# Design review: a minibinder against acidic leucine-rich nuclear phosphoprotein 32

A cysteine in a short β-strand marked the middle of the site, with a tyrosine-bearing strand to one side and a helix to the other. The target was a vertebrate member of the acidic leucine-rich nuclear phosphoprotein 32 family, and the binder was 72 residues long.

Target sequence: MEMKKRISLELRNRNPAEVAELVVDNCRSSDGEVEGLTDDYTGLEILSMVNVGLSSLSKLPSLPKLRKLEVSDNTISGGLDALAEKCPSLTYLNLSGNKIKDLSTIEPLSCPPLCSLIG

Starting binder: MSYRDMLKKAFEIKKENPNATLFIQRDENGNANILVIDENGKPLFPSKTKEEFREFAKEYPGEFREVIERFQ

Predicted structure:
């Protein structure tokens, strides 16, 4: 199932601002970027996008209350600088099972209190 | 040792131990804590005893503490 459609189905009839937790694991991103999320998810605290074919987090929207992000088992190799800007409240990041090959890729993880798992 | 030096050392240990997990935690003052823990819960970086590691885990947010305690 495409990631954009999966997010729409998980939203149901709720206003995006009312959603505190969104789990959209085991779907497929069409181009390796985050798609189907918008800045309207102002109350989102927990986001899981495990095994969705992501290669980058560059297109992550502004998620001001996001505190936990699960993105394990993707092919992420870039876009971590966006987390500092877009997710200022993030305290937990799981990048296990991705393509982190170089130190320079993870150096942008300089946000306020952040726990990162790079497995 | 600087944040960059710690991260570089931890990253090399993670590359040598592909089943280990690298943790990055920054406190509210911007001081970084970087850990590498093997699949059995043994700390590979920095060199800490299990007791020292357990005390370390108490200082961090619940999600981070839960992950660390899973390796007890």
């Amino acid at each position: 199932m495409e990631m954009k459609k999966r997010i729409s189905l998980e939203l149901r009839n709720r206003n995006p601002a009312e959603v505190a937790e969104l789990v959209v694991d085991n779907c497929r991103s069409s181009d390796g970027e985050v798609e189907g999320l918008t800045d309207d998810y102002t109350g989102l605290e927990i986001l899981s996008m495990v095994n969705v074919g992501l290669s980058s987090l560059s297109k992550l929207p502004s998620l001001p209350k996001l505190r936990k992000l699960e993105v394990s088992d993707n092919t992420i190799s870039g876009g971590l600088d966006a987390l500092a800007e877009k997710c200022p409240s993030l305290t937990y990041l799981n990048l296990s099972g991705n393509k982190i090959k170089d130190l320079s890729t993870i150096e942008p993880l300089s946000c306020p209190p952040l726990c990162s798992l790079i497995g | 040792m600087s944040y960059r030096d710690m991260l570089k050392k931890a990253f090399e240990i993670k590359k040598e131990n592909p089943n280990a997990t690298l943790f990055i935690q920054r406190d509210e003052n911007g001081n970084a804590n970087i850990l590498v823990i093997d699949e059995n819960g043994k700390p590979l970086f920095p060199s800490k005893t299990k007791e020292e590691f357990r005390e370390f885990a108490k200082e961090y947010p619940g999600e981070f503490r839960e992950v660390i305690e899973r390796f007890q």

All structures were modelled, and every effect on binding described here came from a calculation rather than an experiment.

In the starting model, the binder's first helix laid L7 and F11 against target L103 and I106. Its first strand paired with the target's, making backbone hydrogen bonds from L22, I24 and R26 to target I118, S116 and L114. Its third helix covered target Y92, C115 and L117. Each mutant was built on the working design, the best one up to that point.

## 1. L7→Y

L7→Y reduced predicted binding. The leucine, in the first helix, had rested against target L103 and I106, and the mutant could not be placed reliably. A phenol ring may have been too bulky for that spot.

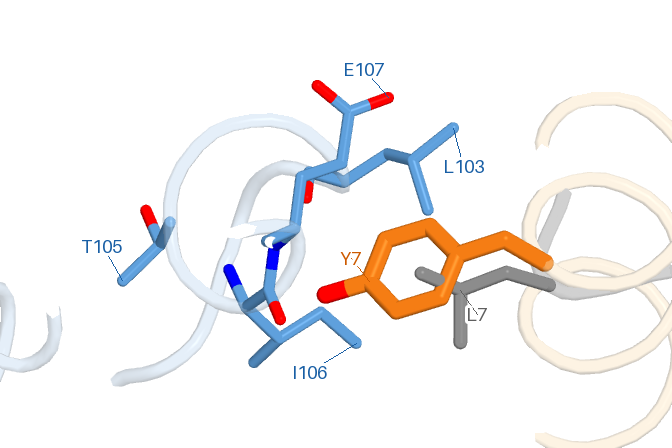
L7→Y, overlaid on the earlier pose near target L103, I106 and E107, with the old side chain gray, the new one orange and target residues blue. Only one of the repeated predictions is pictured each time, with dashes for its possible hydrogen bonds; the description keeps to bonds found in a majority of the models.

## 2. L7→V + I24→Y + E63→D

L7→V + I24→Y + E63→D came out behind in the prediction. It shortened the helix residue touching target L103 and I106, enlarged the strand residue paired with target S116, and shortened the acid that formed a salt bridge with target R67. No dependable pose emerged, and the loss could not be assigned to one substitution.

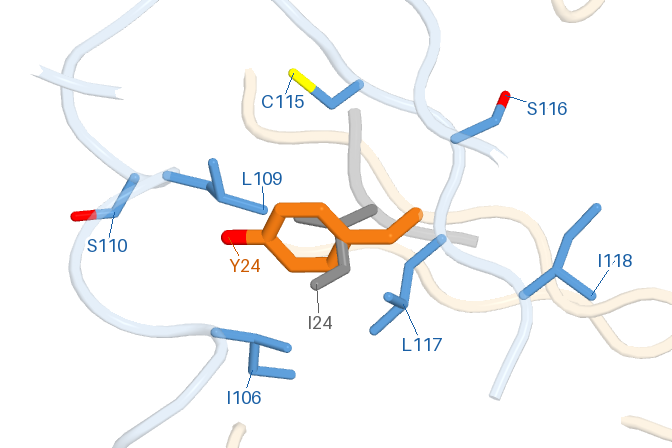
I24→Y among target I106, L109, S116 and I118.

## 3. F23→N

F23→N gave a predicted loss. In the first strand, F23 had leaned on target L117, whereas the mutant's placement was uncertain. Asparagine, polar and a poor strand former, was plausibly a bad partner for that leucine.

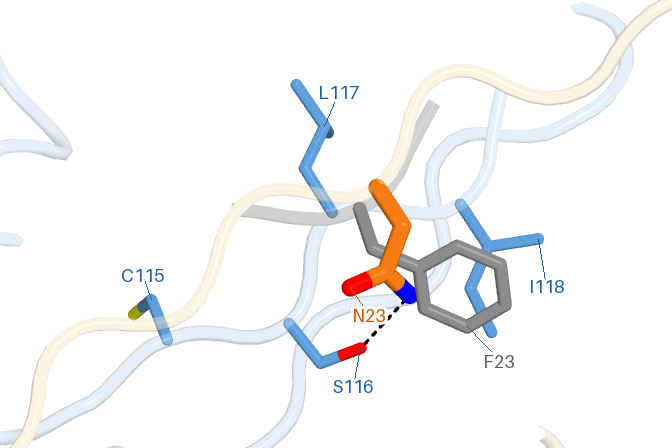
F23→N beside target C115, S116, L117 and I118.

## 4. F11→K + K15→D + I24→M

With F11→K + K15→D + I24→M, predicted binding was reduced. Binder F11 had spanned target I100 through L103 as well as I106, K15 had grazed target K101, and I24 had paired with target S116. Putting a charge in place of the ring seemed the likeliest cause, but it was not tested alone, and no reliable complex was obtained.

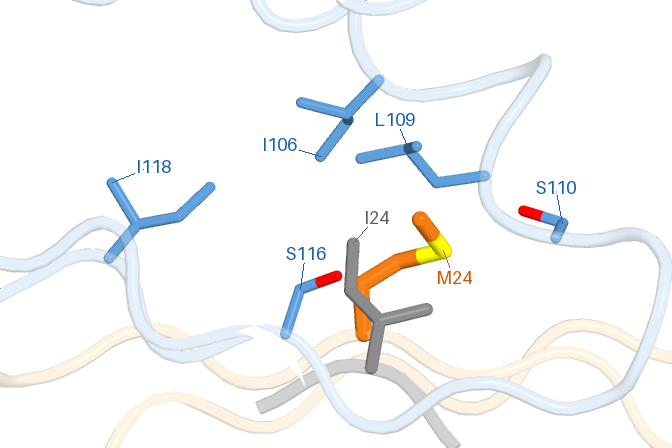
I24→M near target I106, L109, S116 and I118.

## 5. E63→Q

E63→Q left predicted binding unchanged. The third-helix glutamate had formed a salt bridge with target R67 and touched Y92, while the neutral glutamine met target C115 instead. The charge pair therefore appeared dispensable. The starting sequence remained the working design.

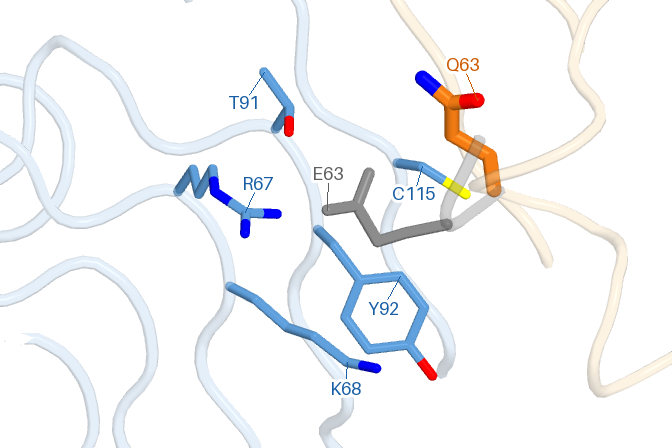
E63→Q with target R67, Y92 and C115.

## 6. F23→V + P46→A + E63→F

F23→V + P46→A + E63→F produced a large predicted gain. F63 gave up the salt bridge and lay against target Y92 and L117, while the smaller V23 only brushed the target strand. Binder position 46, in the third strand, had no lasting target contact before or after. Elsewhere, binder Y3 gained a hydrogen bond to target S110, and K14 reached target I118.

The new ring may have taken over covering L117 from F23, although no mutant separated the three effects. All three substitutions entered the working design.

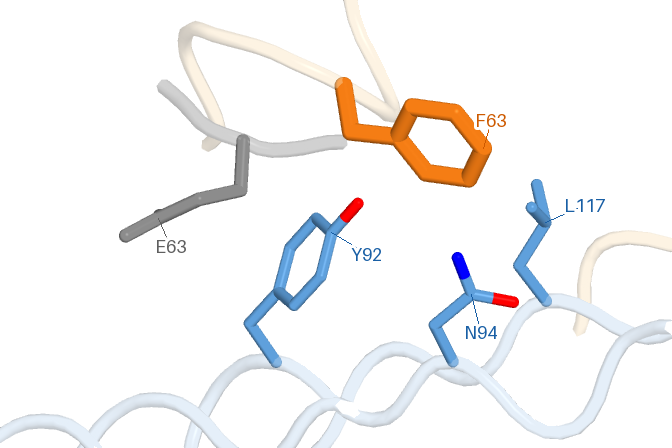
E63→F against target Y92, N94 and L117, with the old binder overlaid on the new pose.

## 7. Y3→F + K14→R + N19→G

Y3→F + K14→R + N19→G came out far behind in the prediction. Lacking the hydroxyl, F3 still touched target S110 but lost the hydrogen bond. R14 left target I118 and G119 to bond with the backbone of I100, and loop position 19 stayed out of steady contact. Either first-helix change could have been costly, and a backbone bond gained between binder R26 and target L114 did not compensate.

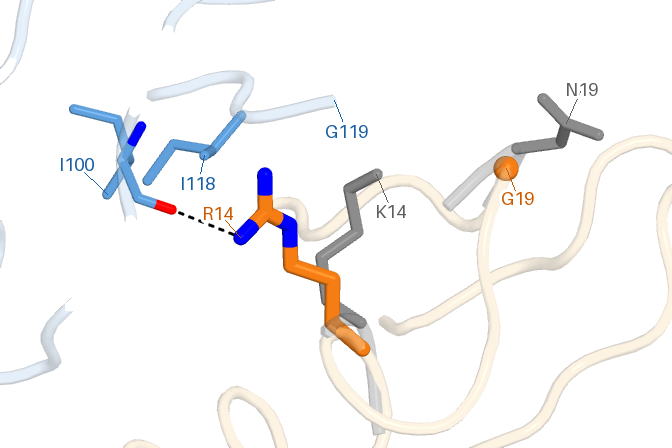
K14→R + N19→G with target I100, I118 and G119.

## 8. L22→I

L22→I sharply reduced predicted binding. L22 had both nestled against target I118 and bonded to its backbone, whereas isoleucine merely skimmed target S116 and L117. Binder Y3 also lost its hold on target S110. Branching closer to the backbone may have disturbed the strand pairing and shifted the binder.

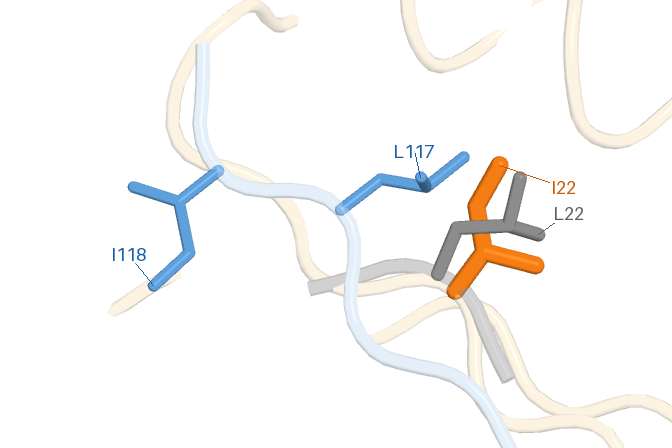
L22→I beside target L117 and I118.

## 9. R4→M + K14→V + I24→L

A large predicted loss followed R4→M + K14→V + I24→L. The mutant removed the charge that paired with target E107, shortened the side chain reaching target I118 and G119, and reshaped the strand residue opposite target S116. Without a trustworthy pose, their separate effects stayed unknown.

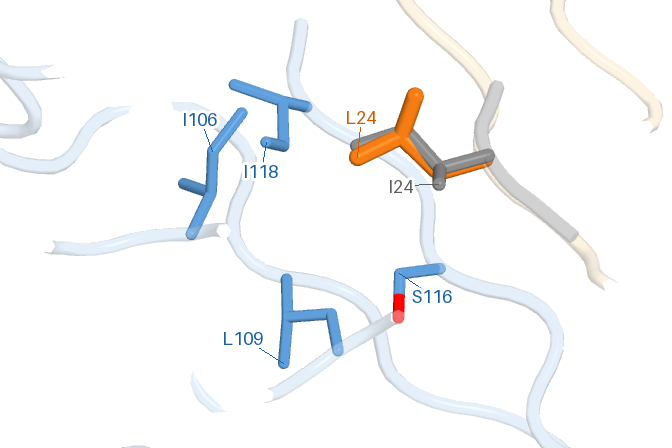
I24→L, overlaid on the earlier pose near target I106, L109, S116 and I118.

## 10. Q25→M

Predicted binding fell steeply with Q25→M. Both side chains lay against target C115 from the first strand. Binder K14 lost target I118, while T21 gained contact with target G119 and R26 bonded to the backbone of target S110. These mixed shifts did not explain the size of the loss.

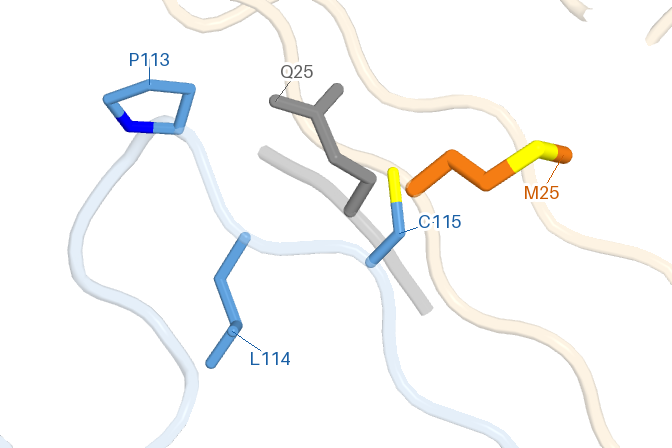
Q25→M next to target P113, L114 and C115.

## 11. R26→V

R26→V finished well behind in the prediction. Valine kept this strand position's contact with target S110, and added contact with P112 and a backbone bond to L114, though binder K14 lost target I118. Arginine's length or charge may have mattered in a way the local contacts did not reveal.

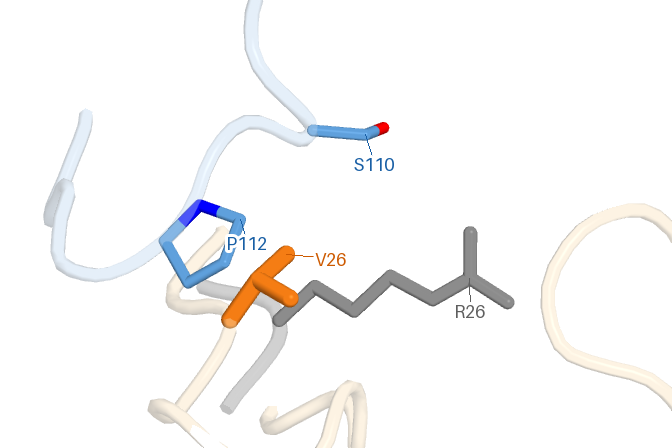
R26→V near target S110 and P112.

## 12. Y60→M

Y60→M caused a large predicted loss. From a binder loop, the tyrosine had hydrogen-bonded to the backbone of target P113 and covered C115. Methionine kept neither interaction, and binder R26 slipped off target S110. The ring and its hydroxyl probably anchored this loop in a way a flexible, nonpolar chain could not.

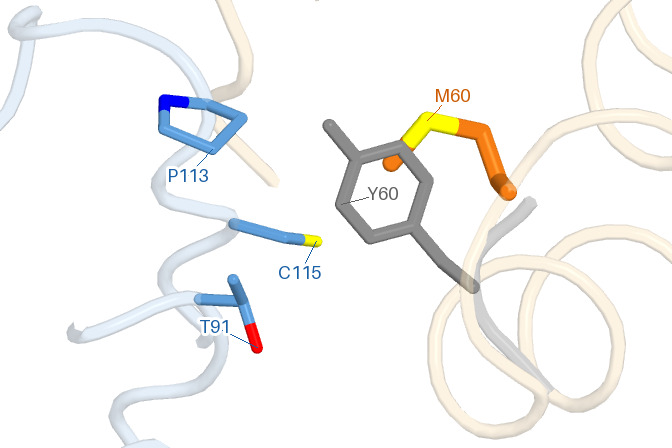
Y60→M with target T91, P113 and C115.

## 13. D27→N

D27→N greatly reduced predicted binding. Acid and amide alike only grazed target P112 from the first strand, although binder T21 lost contact with target L117. The charge may have helped position the strand, but the contacts offered no clear explanation.

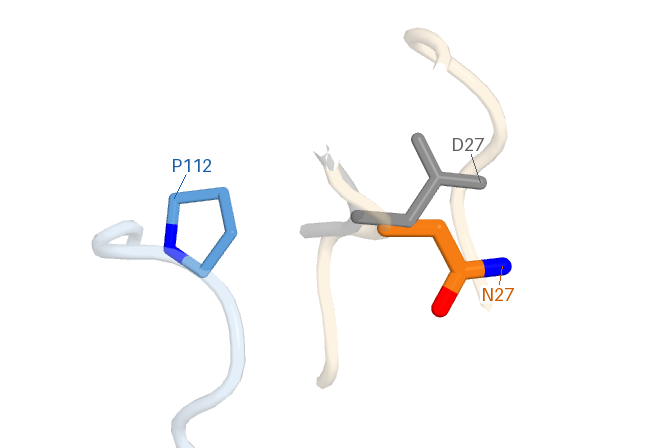
D27→N near target P112.

## 14. Y3→T

Y3→T fell far behind in the prediction. Tyrosine had touched and hydrogen-bonded to target S110, whereas threonine made no stable contact, presumably because its hydroxyl could not reach. New contacts from binder R26 to target C111 and the S110 backbone did not make up the difference.

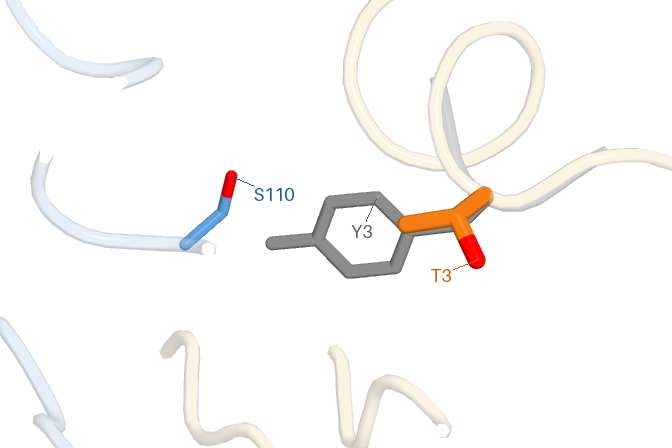
Y3→T beside target S110.

## 15. F64→A

F64→A improved predicted binding. The third-helix phenylalanine had touched target C115, and alanine met target Y92 instead. Binder T21 gained contact with target G119, and Y60 with target T91. Removing bulk next to F63 may have let the helix settle more comfortably. The substitution joined the working design.

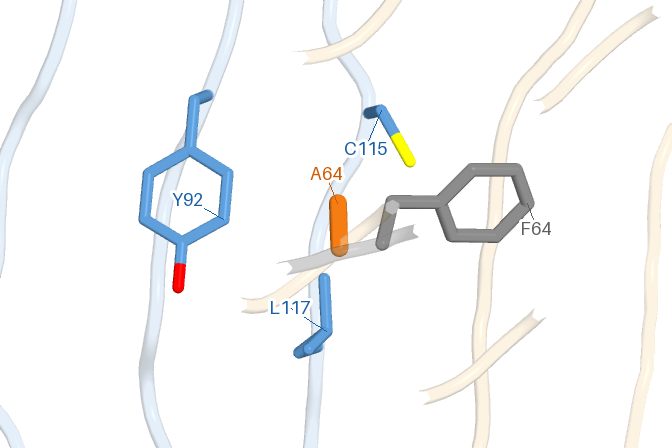
F64→A with target Y92, C115 and L117.

## 16. K15→R + Q25→M + A64→G

K15→R + Q25→M + A64→G brought a large predicted loss. Position 15 still only brushed target K101. M25 stayed on target C115 but lost glutamine's hydrogen bond to the P113 backbone, and G64 scarcely reached target Y92. Binder K14, T21 and F56 also lost contacts. Q25→M had already been costly alone, and glycine may have loosened the helix, but their shares here were unresolved.

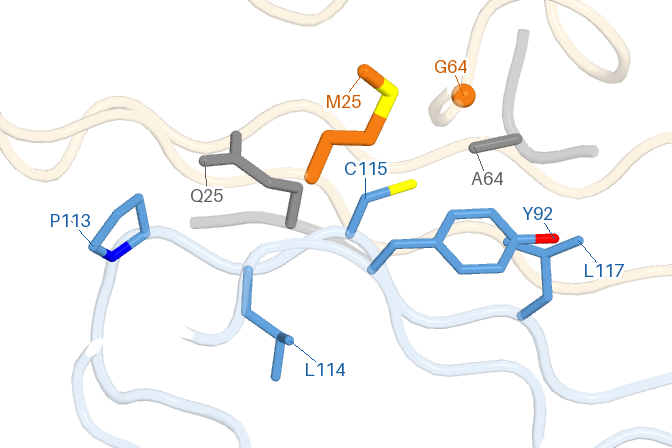
Q25→M + A64→G near target Y92, P113, C115 and L117.

## The final design and what the predictions favored

The best design was mutant 15, carrying F23→V + P46→A + E63→F + F64→A. It came out far ahead of the start in the prediction, with a confidently modelled interface.

Final binder: MSYRDMLKKAFEIKKENPNATLVIQRDENGNANILVIDENGKPLFASKTKEEFREFAKEYPGFAREVIERFQ

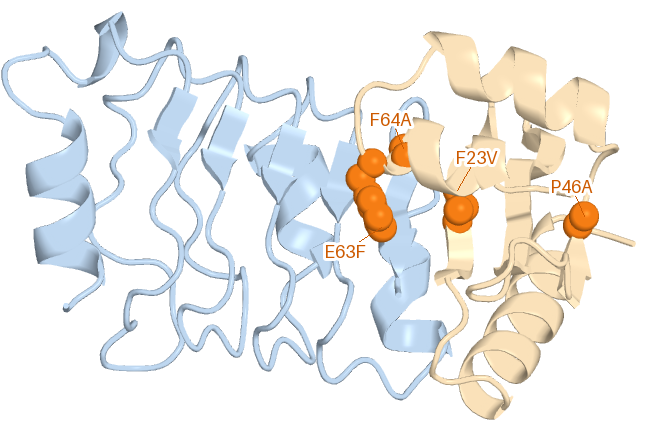
The final complex, with the target pale blue, the binder pale orange and side chains that differ from the start as orange spheres.

The predictions favored a binder strand paired with the target's through L22 and I24, opposite target I118 and S116. Along it, they preferred leucine to isoleucine at 22, and the polar Q25, R26 and D27 to the replacements tried.

On the first helix, the favored arrangement placed hydrophobic L7 and F11 over target L103 and I106, positively charged R4 opposite target E107, and K14 along target I118 and G119. Tyrosines at binder positions 3 and 60 supplied both reach and hydrogen bonds, to target S110 and the P113 backbone. Over target Y92 and L117, the best model set an aromatic ring at 63 beside alanine at 64, with no need for the salt bridge to target R67.

The predictions argued against tyrosine at 7, asparagine at 23 and replacing either hydrogen-bonding tyrosine. Even conservative strand substitutions were costly, and added contacts around binder R26 were no sign of a predicted gain.